# Reading an antibody interface with thioredoxin

The antibody Fv studied here covers the active-site face of a bacterial thioredoxin. This surface combines an exposed tryptophan beside the cysteine pair, a neighbouring loop rich in hydrophobic residues, and a few charged side chains at the rim.

Target sequence: MATIDVTDSTFEATVLKSDKPVLVDFWADWCGPCKQLSPVVEELSDKYEGQMVFAKIDTNANTATPMNYQVMALPTLLVFKDGQVVNQITGATTKAKLVQAIEGSL

Starting design: VH: QVQLVQSGAEVKKPGASVKVSCRASGYTFTEYLMHWVRQAPGQGLEWMGWSFPESGTTNYTQKFQGRVTLTTDTSINTAYMELSRLRPDDTAVYYCARNLDWTSYPDVFDPWGQGTLVTVSS VL: QSVLTQPPSASGSPGQSVTISCTGTSNDGGRFIDFSWYQHHPGKAPKLMIYENSKRPSGVPDRFSGSKSGNTASLTVSGLQAEDEADYYCNSVGLGFKVVFGGGTKLTVL

Co-folded model of the target and the binder:
Amino acid sequence: MATIDVTDSTFEATVLKSDKPVLVDFWADWCGPCKQLSPVVEELSDKYEGQMVFAKIDTNANTATPMNYQVMALPTLLVFKDGQVVNQITGATTKAKLVQAIEGSL
Amino acid sequence: QVQLVQSGAEVKKPGASVKVSCRASGYTFTEYLMHWVRQAPGQGLEWMGWSFPESGTTNYTQKFQGRVTLTTDTSINTAYMELSRLRPDDTAVYYCARNLDWTSYPDVFDPWGQGTLVTVSS
Amino acid sequence: QSVLTQPPSASGSPGQSVTISCTGTSNDGGRFIDFSWYQHHPGKAPKLMIYENSKRPSGVPDRFSGSKSGNTASLTVSGLQAEDEADYYCNSVGLGFKVVFGGGTKLTVL
Repeated sequence: MATIDVTDSTFEATVLKSDKPVLVDFWADWCGPCKQLSPVVEELSDKYEGQMVFAKIDTNANTATPMNYQVMALPTLLVFKDGQVVNQITGATTKAKLVQAIEGSL
Repeated sequence: QVQLVQSGAEVKKPGASVKVSCRASGYTFTEYLMHWVRQAPGQGLEWMGWSFPESGTTNYTQKFQGRVTLTTDTSINTAYMELSRLRPDDTAVYYCARNLDWTSYPDVFDPWGQGTLVTVSS
Repeated sequence: QSVLTQPPSASGSPGQSVTISCTGTSNDGGRFIDFSWYQHHPGKAPKLMIYENSKRPSGVPDRFSGSKSGNTASLTVSGLQAEDEADYYCNSVGLGFKVVFGGGTKLTVL
């Protein structure tokens, strides 16, 4: 339970106004690679507890945030720092690439 | 071998509802999005929405929000499109179409059903 | 917000080549990554001719080819035959994972 579910209405408070970097996992139930990535993101949320907030947003239920950030493919992971996107991974990815993005954003 | 077979033509009066069925065979029904597309006489193809049979999740175009309902029955591998409060300009051929792989090929529909003519006349 | 624009008609004589364009525009900053093309004969279901901009499904003759440059996709039909007379639609996906079809091009074989 280290990841936080966010919605269009909670995104600003949880992500943009966070005092820590935030990794946001854009996903949908029809996205096979998203399902494969989920346990990796959960593992990393435990590893970086206290250093980074890990959030997920369901793109079926929440359409405004993906639109605002031009999310056109899933999975997409955006790293926010001080309310700004500082890193992005789009498409199937590896734990190593996720760790690089996280470490570069701390 | 992969087939989508739709229900037969319908004649409706304005204000009524219509429910078109699309029976799938030859593939794992729950793993693929089902789209609904219509073509009115003299018009182009118009996307209405999709459903995901595994979860029942739907996505509708703005134009049809509130009038269209897309459902599935996974026990009989069948998708349904219901359109309510019919108007004469809803007269069209309605197609179901499987998305081949939404993650990699979101714009790829193969196969399509044979189409169902719905005529709405006053 | 996303629109795919095609010419309403195109024509050619048997044996010639015809190219149909499809230009994507969006007023919400969205982009079009990949395009598909569908052939539609009256009374039949639409048929996939090109996907991923330029790939042909099995059973589609190699005289059908596709390409993309920026937000413009092109379908070329070479060695034009009478049975190629049909409506042709481009298709892509816009923001919000909503499907967009072009307005269609009626191809006439003279």

Residues are numbered sequentially along each chain. Antibody residues carry the label VH or VL, and all others belong to the target. At the start, VH W50, VH F52, VH W102 and VL F97 gather around target W30. VH S55 and VH T57 hydrogen-bond to D29, VH E54 forms a salt bridge with K35, and VL L95 rests against M72.

Every structure and outcome here is a computational prediction, with no laboratory measurement behind it. Each design is compared with its parent, the best design up to that point.

## Design 1: VH position 103

Changing T to G at position 103, in CDR-H3, gives a large predicted gain. The threonine lay against target P33, whereas glycine only grazes W30 and P33, and VH W102 loses its packing with W30. In exchange, VH S104 forms hydrogen bonds with the backbone of L74, and VH Y105 meets A73. Removing the side chain probably lets the loop settle closer to the target. This design becomes the parent.

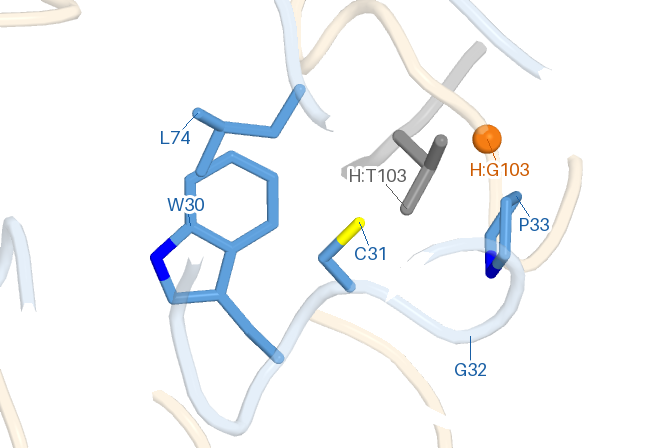
T to G at VH position 103 near target W30, P33 and L74, with the old side chain gray, the new one orange and target residues blue. Throughout, dashed lines are the polar contacts of just the one model drawn; some don't hold up in repeat predictions, and the text doesn't count them.

## Design 2: VL position 30

With G to P at position 30, in CDR-L1, the modelled interaction gets stronger. Glycine only brushed target M72, but the proline ring lies against both M72 and Q70. Proline adds nonpolar surface and may also steady the loop. The mutation joins the parent.

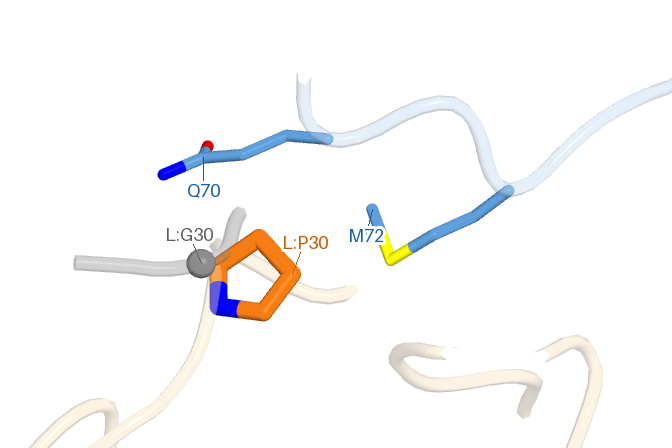
G to P at VL position 30, with target Q70 and M72.

## Design 3: VL position 34

D to G at position 34 is predicted to be neutral. Neither residue touches the target consistently, which may explain the tolerance, although VL L95 loses its contact with M72. The parent is unchanged.

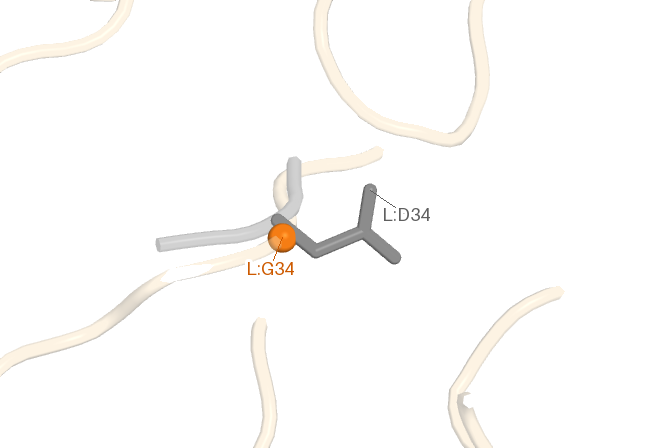
D to G at VL position 34, with no target residue near enough to draw.

## Design 4: VL position 94

Mutating G to W at position 94, in CDR-L3, leaves the modelled interaction about the same. Tryptophan skims target M72 just as glycine did, so the added bulk finds no new surface to cover. The parent keeps its glycine.

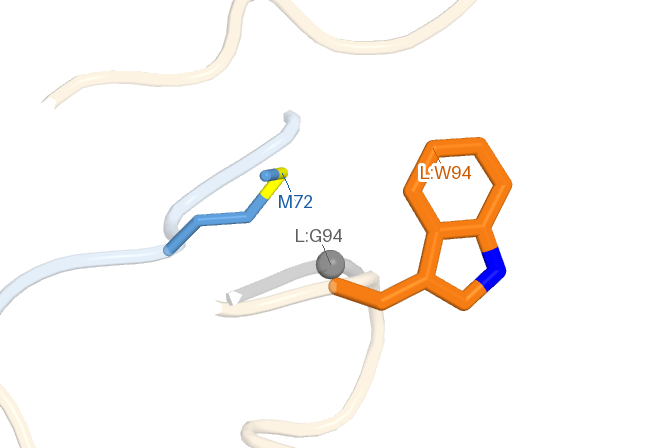
G to W at VL position 94, with target M72.

## Design 5: VH position 55

S to A at position 55, in CDR-H2, produces a predicted loss. Serine hydrogen-bonds to target D29, while alanine lacks the hydroxyl and makes only faint contact. VH T57 also loses its packing with N60. A small hydrogen-bond donor appears to suit this acidic edge, and serine stays.

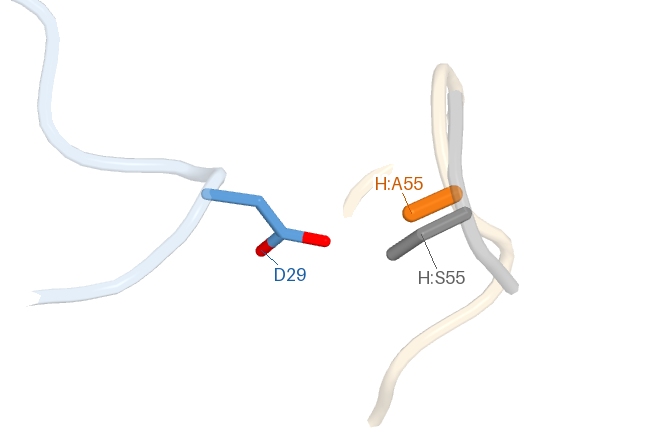
S to A at VH position 55, with target D29.

## Design 6: VL position 95

The modelled interaction gets weaker with L to A at position 95. Leucine lies against target Q70 and M72, but alanine scarcely reaches M67 and M72. VL I33 picks up contact with M72, apparently too little to replace the longer hydrophobic side chain. Leucine is retained.

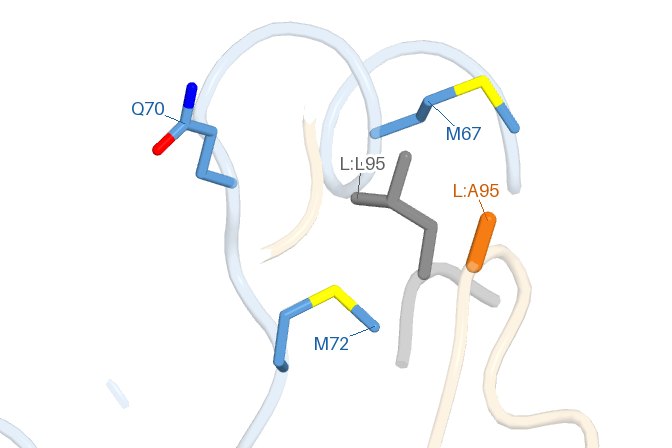
L to A at VL position 95, with target M67, Q70 and M72.

## Design 7: VH position 104

S to R at position 104 is predicted to be deleterious. Both residues make the same backbone hydrogen bond with target L74, so the contacts do not explain the loss. A long, charged side chain may be hard to accommodate so near the target backbone. The mutation is dropped.

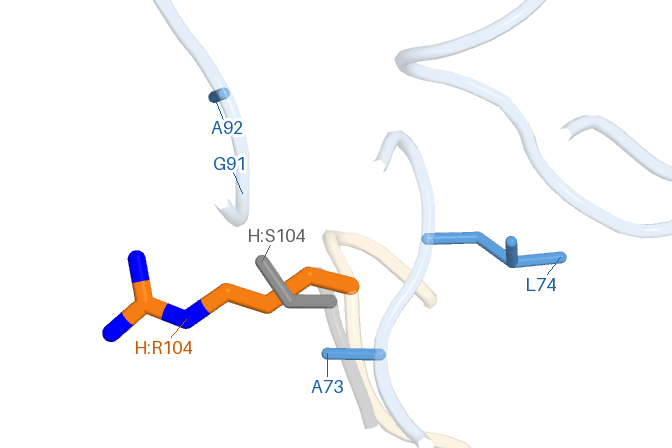
S to R at VH position 104, with target A73, L74, G91 and A92.

## Design 8: VH position 103

G to A at position 103 brings a large predicted loss. Glycine lightly touches target P33 and L74, and alanine does the same while also grazing C31. So small a change in contacts leaves the outcome unexplained, but the loop may need glycine's backbone freedom or lack room for even a methyl group. Glycine stays.

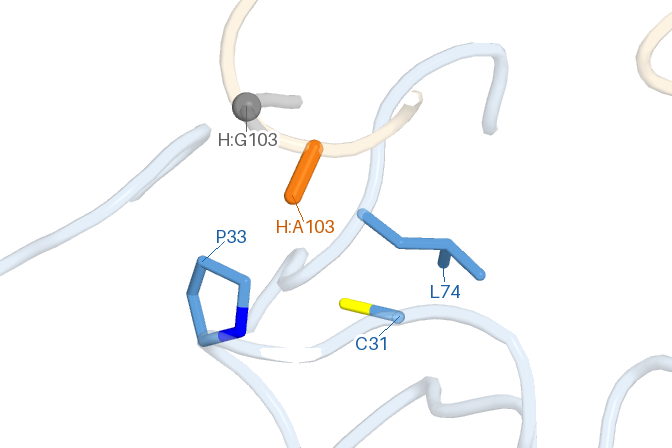
G to A at VH position 103, with target C31, P33 and L74.

## Design 9: VL position 97

With F to P at position 97, in CDR-L3, the modelled interaction gets much weaker. The phenylalanine ring nestles among target W30, T59, V71, M72, A73 and L74. With proline, the complex cannot be placed reliably. Losing the ring and constraining the backbone could both contribute, and the parent stands.

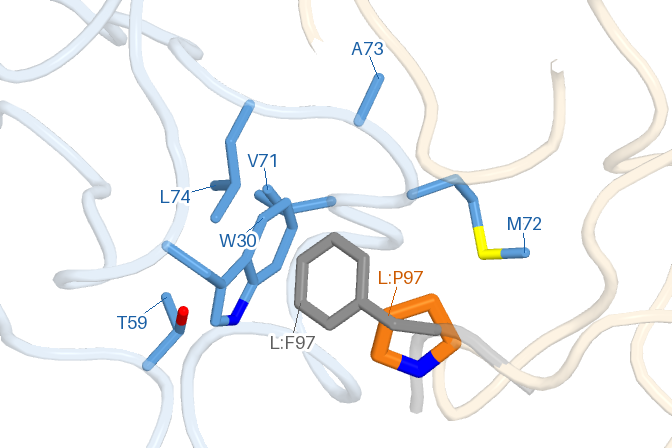
F to P at VL position 97, with target W30, T59 and V71 through L74.

## Design 10: VH position 52

F to Y at position 52 yields neither a clear predicted gain nor a loss. Tyrosine preserves the packing with target D29 and W30 and adds hydrogen bonds to K35 and the D29 backbone. These may merely replace bonds to water, as often happens at an exposed rim. The parent keeps phenylalanine.

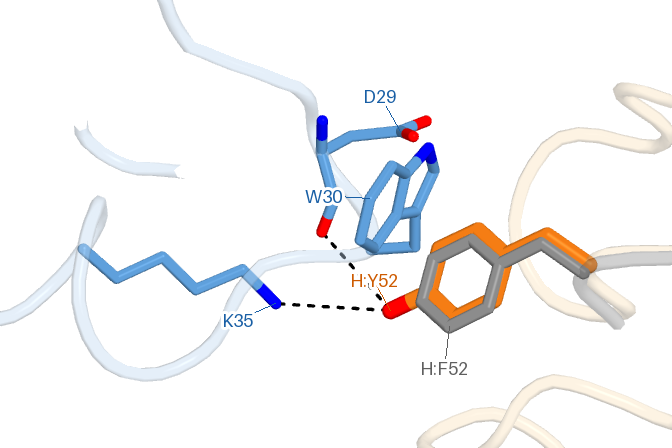
F to Y at VH position 52, with target D29, W30 and K35.

## Design 11: VH position 105

Y to W at position 105 results in a predicted loss. Tyrosine lies against target M72 and A73, whereas tryptophan keeps only A73. The larger ring seems to fit this loop less well, so tyrosine remains.

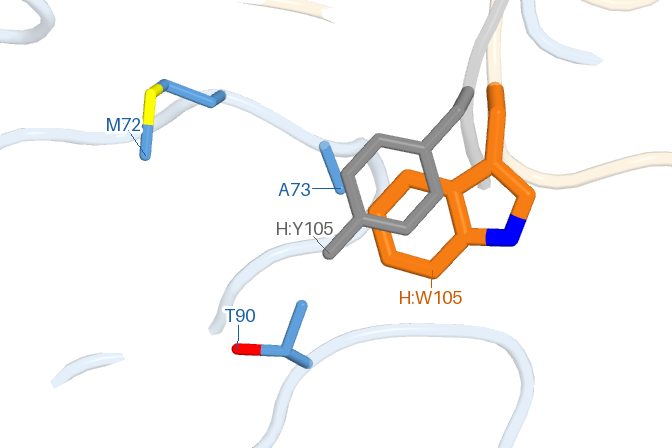
Y to W at VH position 105, with target M72, A73 and T90.

## Design 12: VH position 103

G to R at position 103 is predicted to be strongly deleterious. Glycine sits close to target P33 and L74, while the arginine variant has no dependable binding geometry. Together with the threonine and alanine results, this suggests there is little room for a side chain. The parent is unchanged.

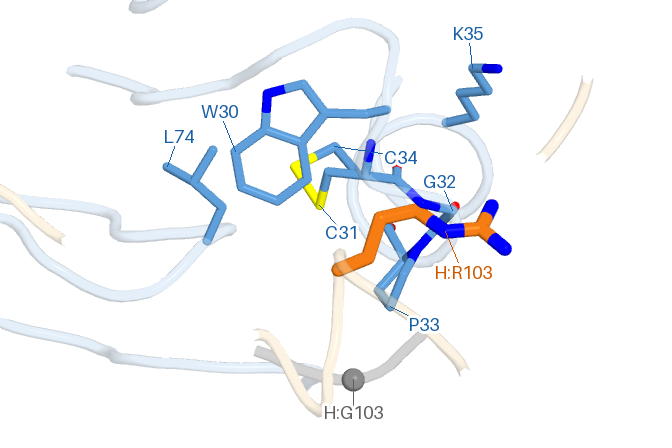
G to R at VH position 103, with the variant overlaid on the parent's pose near target W30 through K35 and L74.

## Design 13: VH position 55

A large predicted loss follows S to Y at position 55. Serine hydrogen-bonds to target D29, but with tyrosine the placement of the antibody becomes uncertain. Tyrosine also has a hydroxyl, yet its ring probably holds that group too far out and crowds the site. Serine stays.

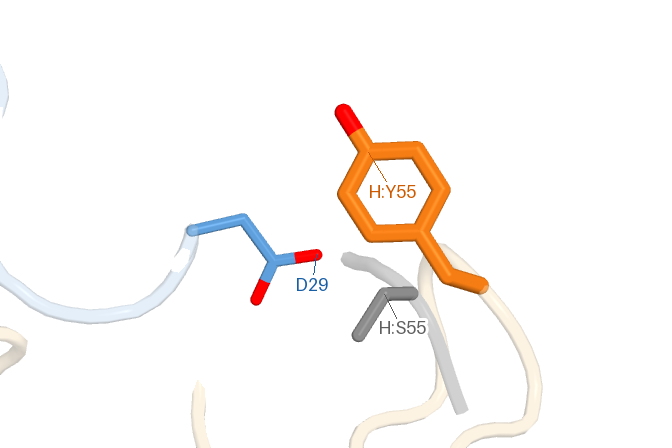
S to Y at VH position 55, with target D29.

## Design 14: VL position 97

F to Y at position 97 makes the modelled interaction much weaker. Tyrosine still meets target W30, M72 and L74 and hydrogen-bonds to the M72 backbone, but gives up T59, V71 and A73. VL L95 also loses Q70 and M72. New contacts from VH T57 to D29 and VL I33 to A73 do not compensate. The hydroxyl likely disturbs a snug, mostly nonpolar pocket, and phenylalanine is retained.

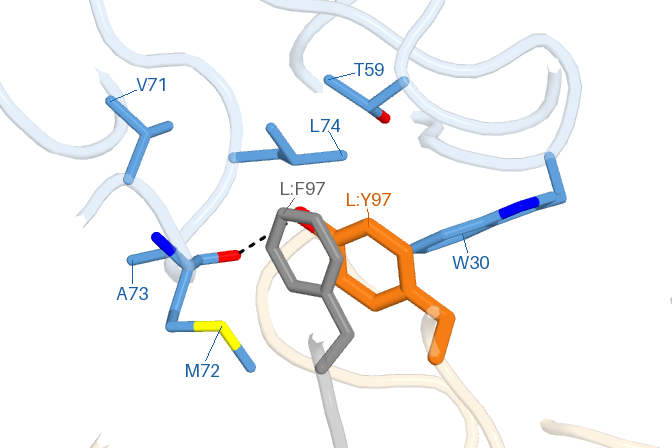
F to Y at VL position 97, with target W30, T59 and V71 through L74.

## Design 15: VH position 103

G to Y at position 103 causes a large predicted loss. Where glycine made only light contact, tyrosine presses against target G32 and P33. However, VH S104 loses its backbone bond with L74, VH Y105 leaves A73, and VL L95 leaves Q70. The ring appears to gain local contact by displacing its neighbours, so glycine stays.

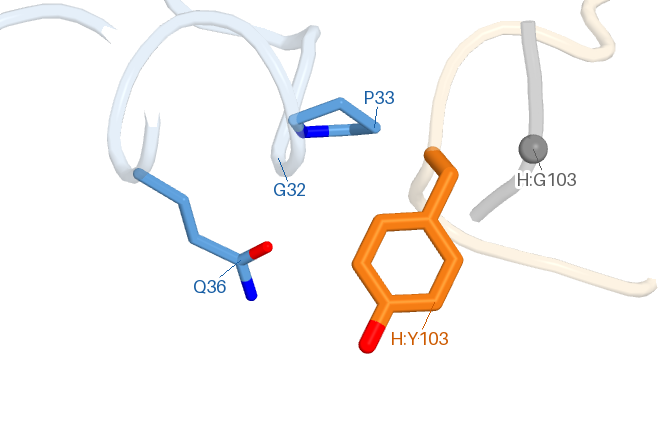
G to Y at VH position 103, with the parent overlaid on the new pose near target G32, P33 and Q36.

## Design 16: VH position 102

W to T at position 102 is predicted to be beneficial. In the parent, tryptophan only brushes target G32 and P33. Threonine forms a backbone-to-backbone hydrogen bond with G32, and VL V93 gains contact with M72. The smaller residue may let the main chain approach more closely. This design is the new parent.

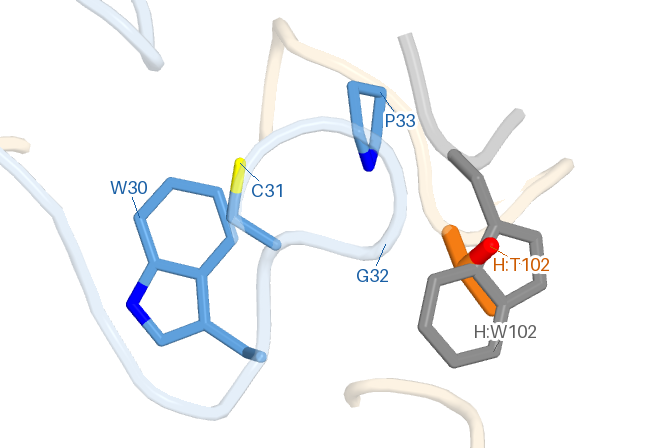
W to T at VH position 102, with target W30, C31, G32 and P33.

## Design 17: VL position 95

The modelled interaction gets weaker with L to D at position 95. Leucine now spans target M67, Q70 and M72, while aspartate keeps only M67, and VL P30 also loses M72. VL R31 and VL I33 come against M72 and VH T57 bonds to D29, without making up the difference. As with alanine, lost hydrophobic coverage is the likely cause. Leucine remains.

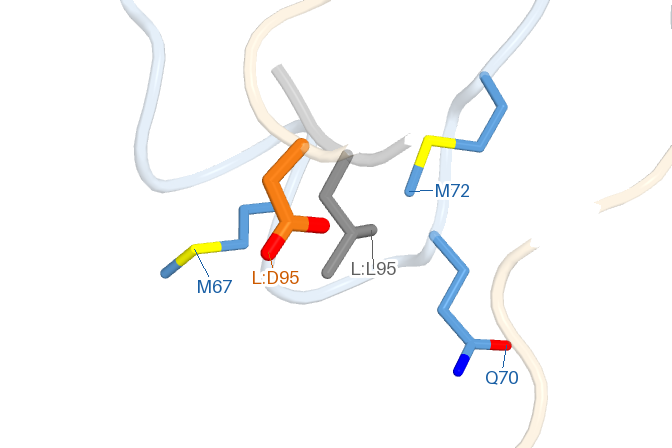
L to D at VL position 95, with target M67, Q70 and M72.

## Design 18: VH position 106

P to E at position 106 is predicted to be strongly deleterious. Proline rests against target W30, whereas glutamate makes no lasting target contact. The backbone bond with L74 shifts from VH S104 to VH G103, VL V93 loses M72, and VL L95 loses Q70. Proline probably both covers W30 and holds CDR-H3 in register, and it is retained.

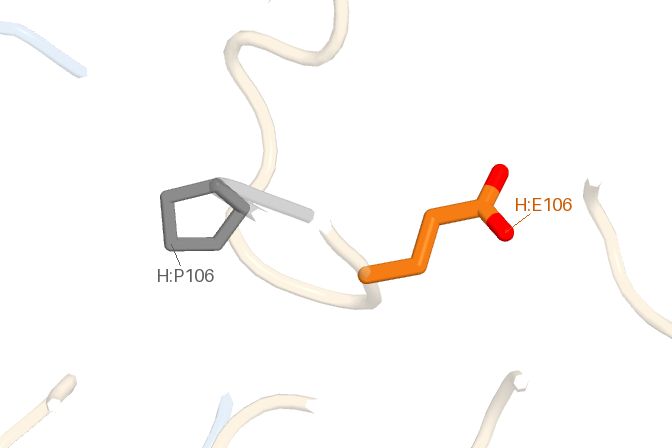
P to E at VH position 106, with the parent overlaid on the new pose and no target residue near enough to draw.

## The resulting design

Design 16 is the best overall. It carries T to G at VH position 103, G to P at VL position 30 and W to T at VH position 102. Its interface is modelled with confidence and represents a large predicted gain over the start.

Final design: VH: QVQLVQSGAEVKKPGASVKVSCRASGYTFTEYLMHWVRQAPGQGLEWMGWSFPESGTTNYTQKFQGRVTLTTDTSINTAYMELSRLRPDDTAVYYCARNLDTGSYPDVFDPWGQGTLVTVSS VL: QSVLTQPPSASGSPGQSVTISCTGTSNDGPRFIDFSWYQHHPGKAPKLMIYENSKRPSGVPDRFSGSKSGNTASLTVSGLQAEDEADYYCNSVGLGFKVVFGGGTKLTVL

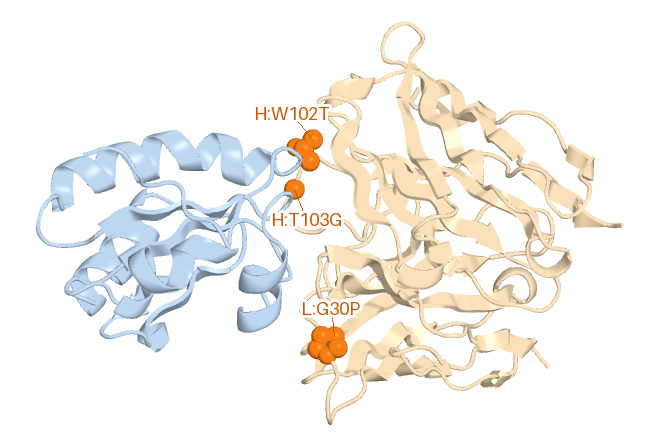
The final complex, with the target pale blue, the antibody pale orange and the side chains that differ from the start as orange spheres.

## What this target wants from a binder

The predictions favor nonpolar coverage of target W30 and the loop around M72. VH L33, W50, F52 and P106 surround W30, while phenylalanine at VL position 97 fits between it and that loop. Leucine at VL position 95, proline at VL position 30 and VL V93 cover M72, with tyrosine at VH position 105 against A73.

Along the active site, they favor small CDR-H3 residues: threonine at 102, glycine at 103 and serine at 104, which accompany backbone hydrogen bonds to target G32 and L74. At the rim, serine suits VH position 55 opposite D29. The salt bridge from VH E54 to K35 is present in both the starting and final models, though no mutation tests it.

The changes to avoid, by these predictions, are a side chain at VH position 103, extra bulk at VH positions 55, 104 and 105, and an acidic residue at VH position 106 or VL position 95. Removing the hydroxyl at VH position 55, shortening the leucine at VL position 95 or altering the ring at VL position 97 is also disfavored. An added contact tends to help only when the surrounding interface stays in place.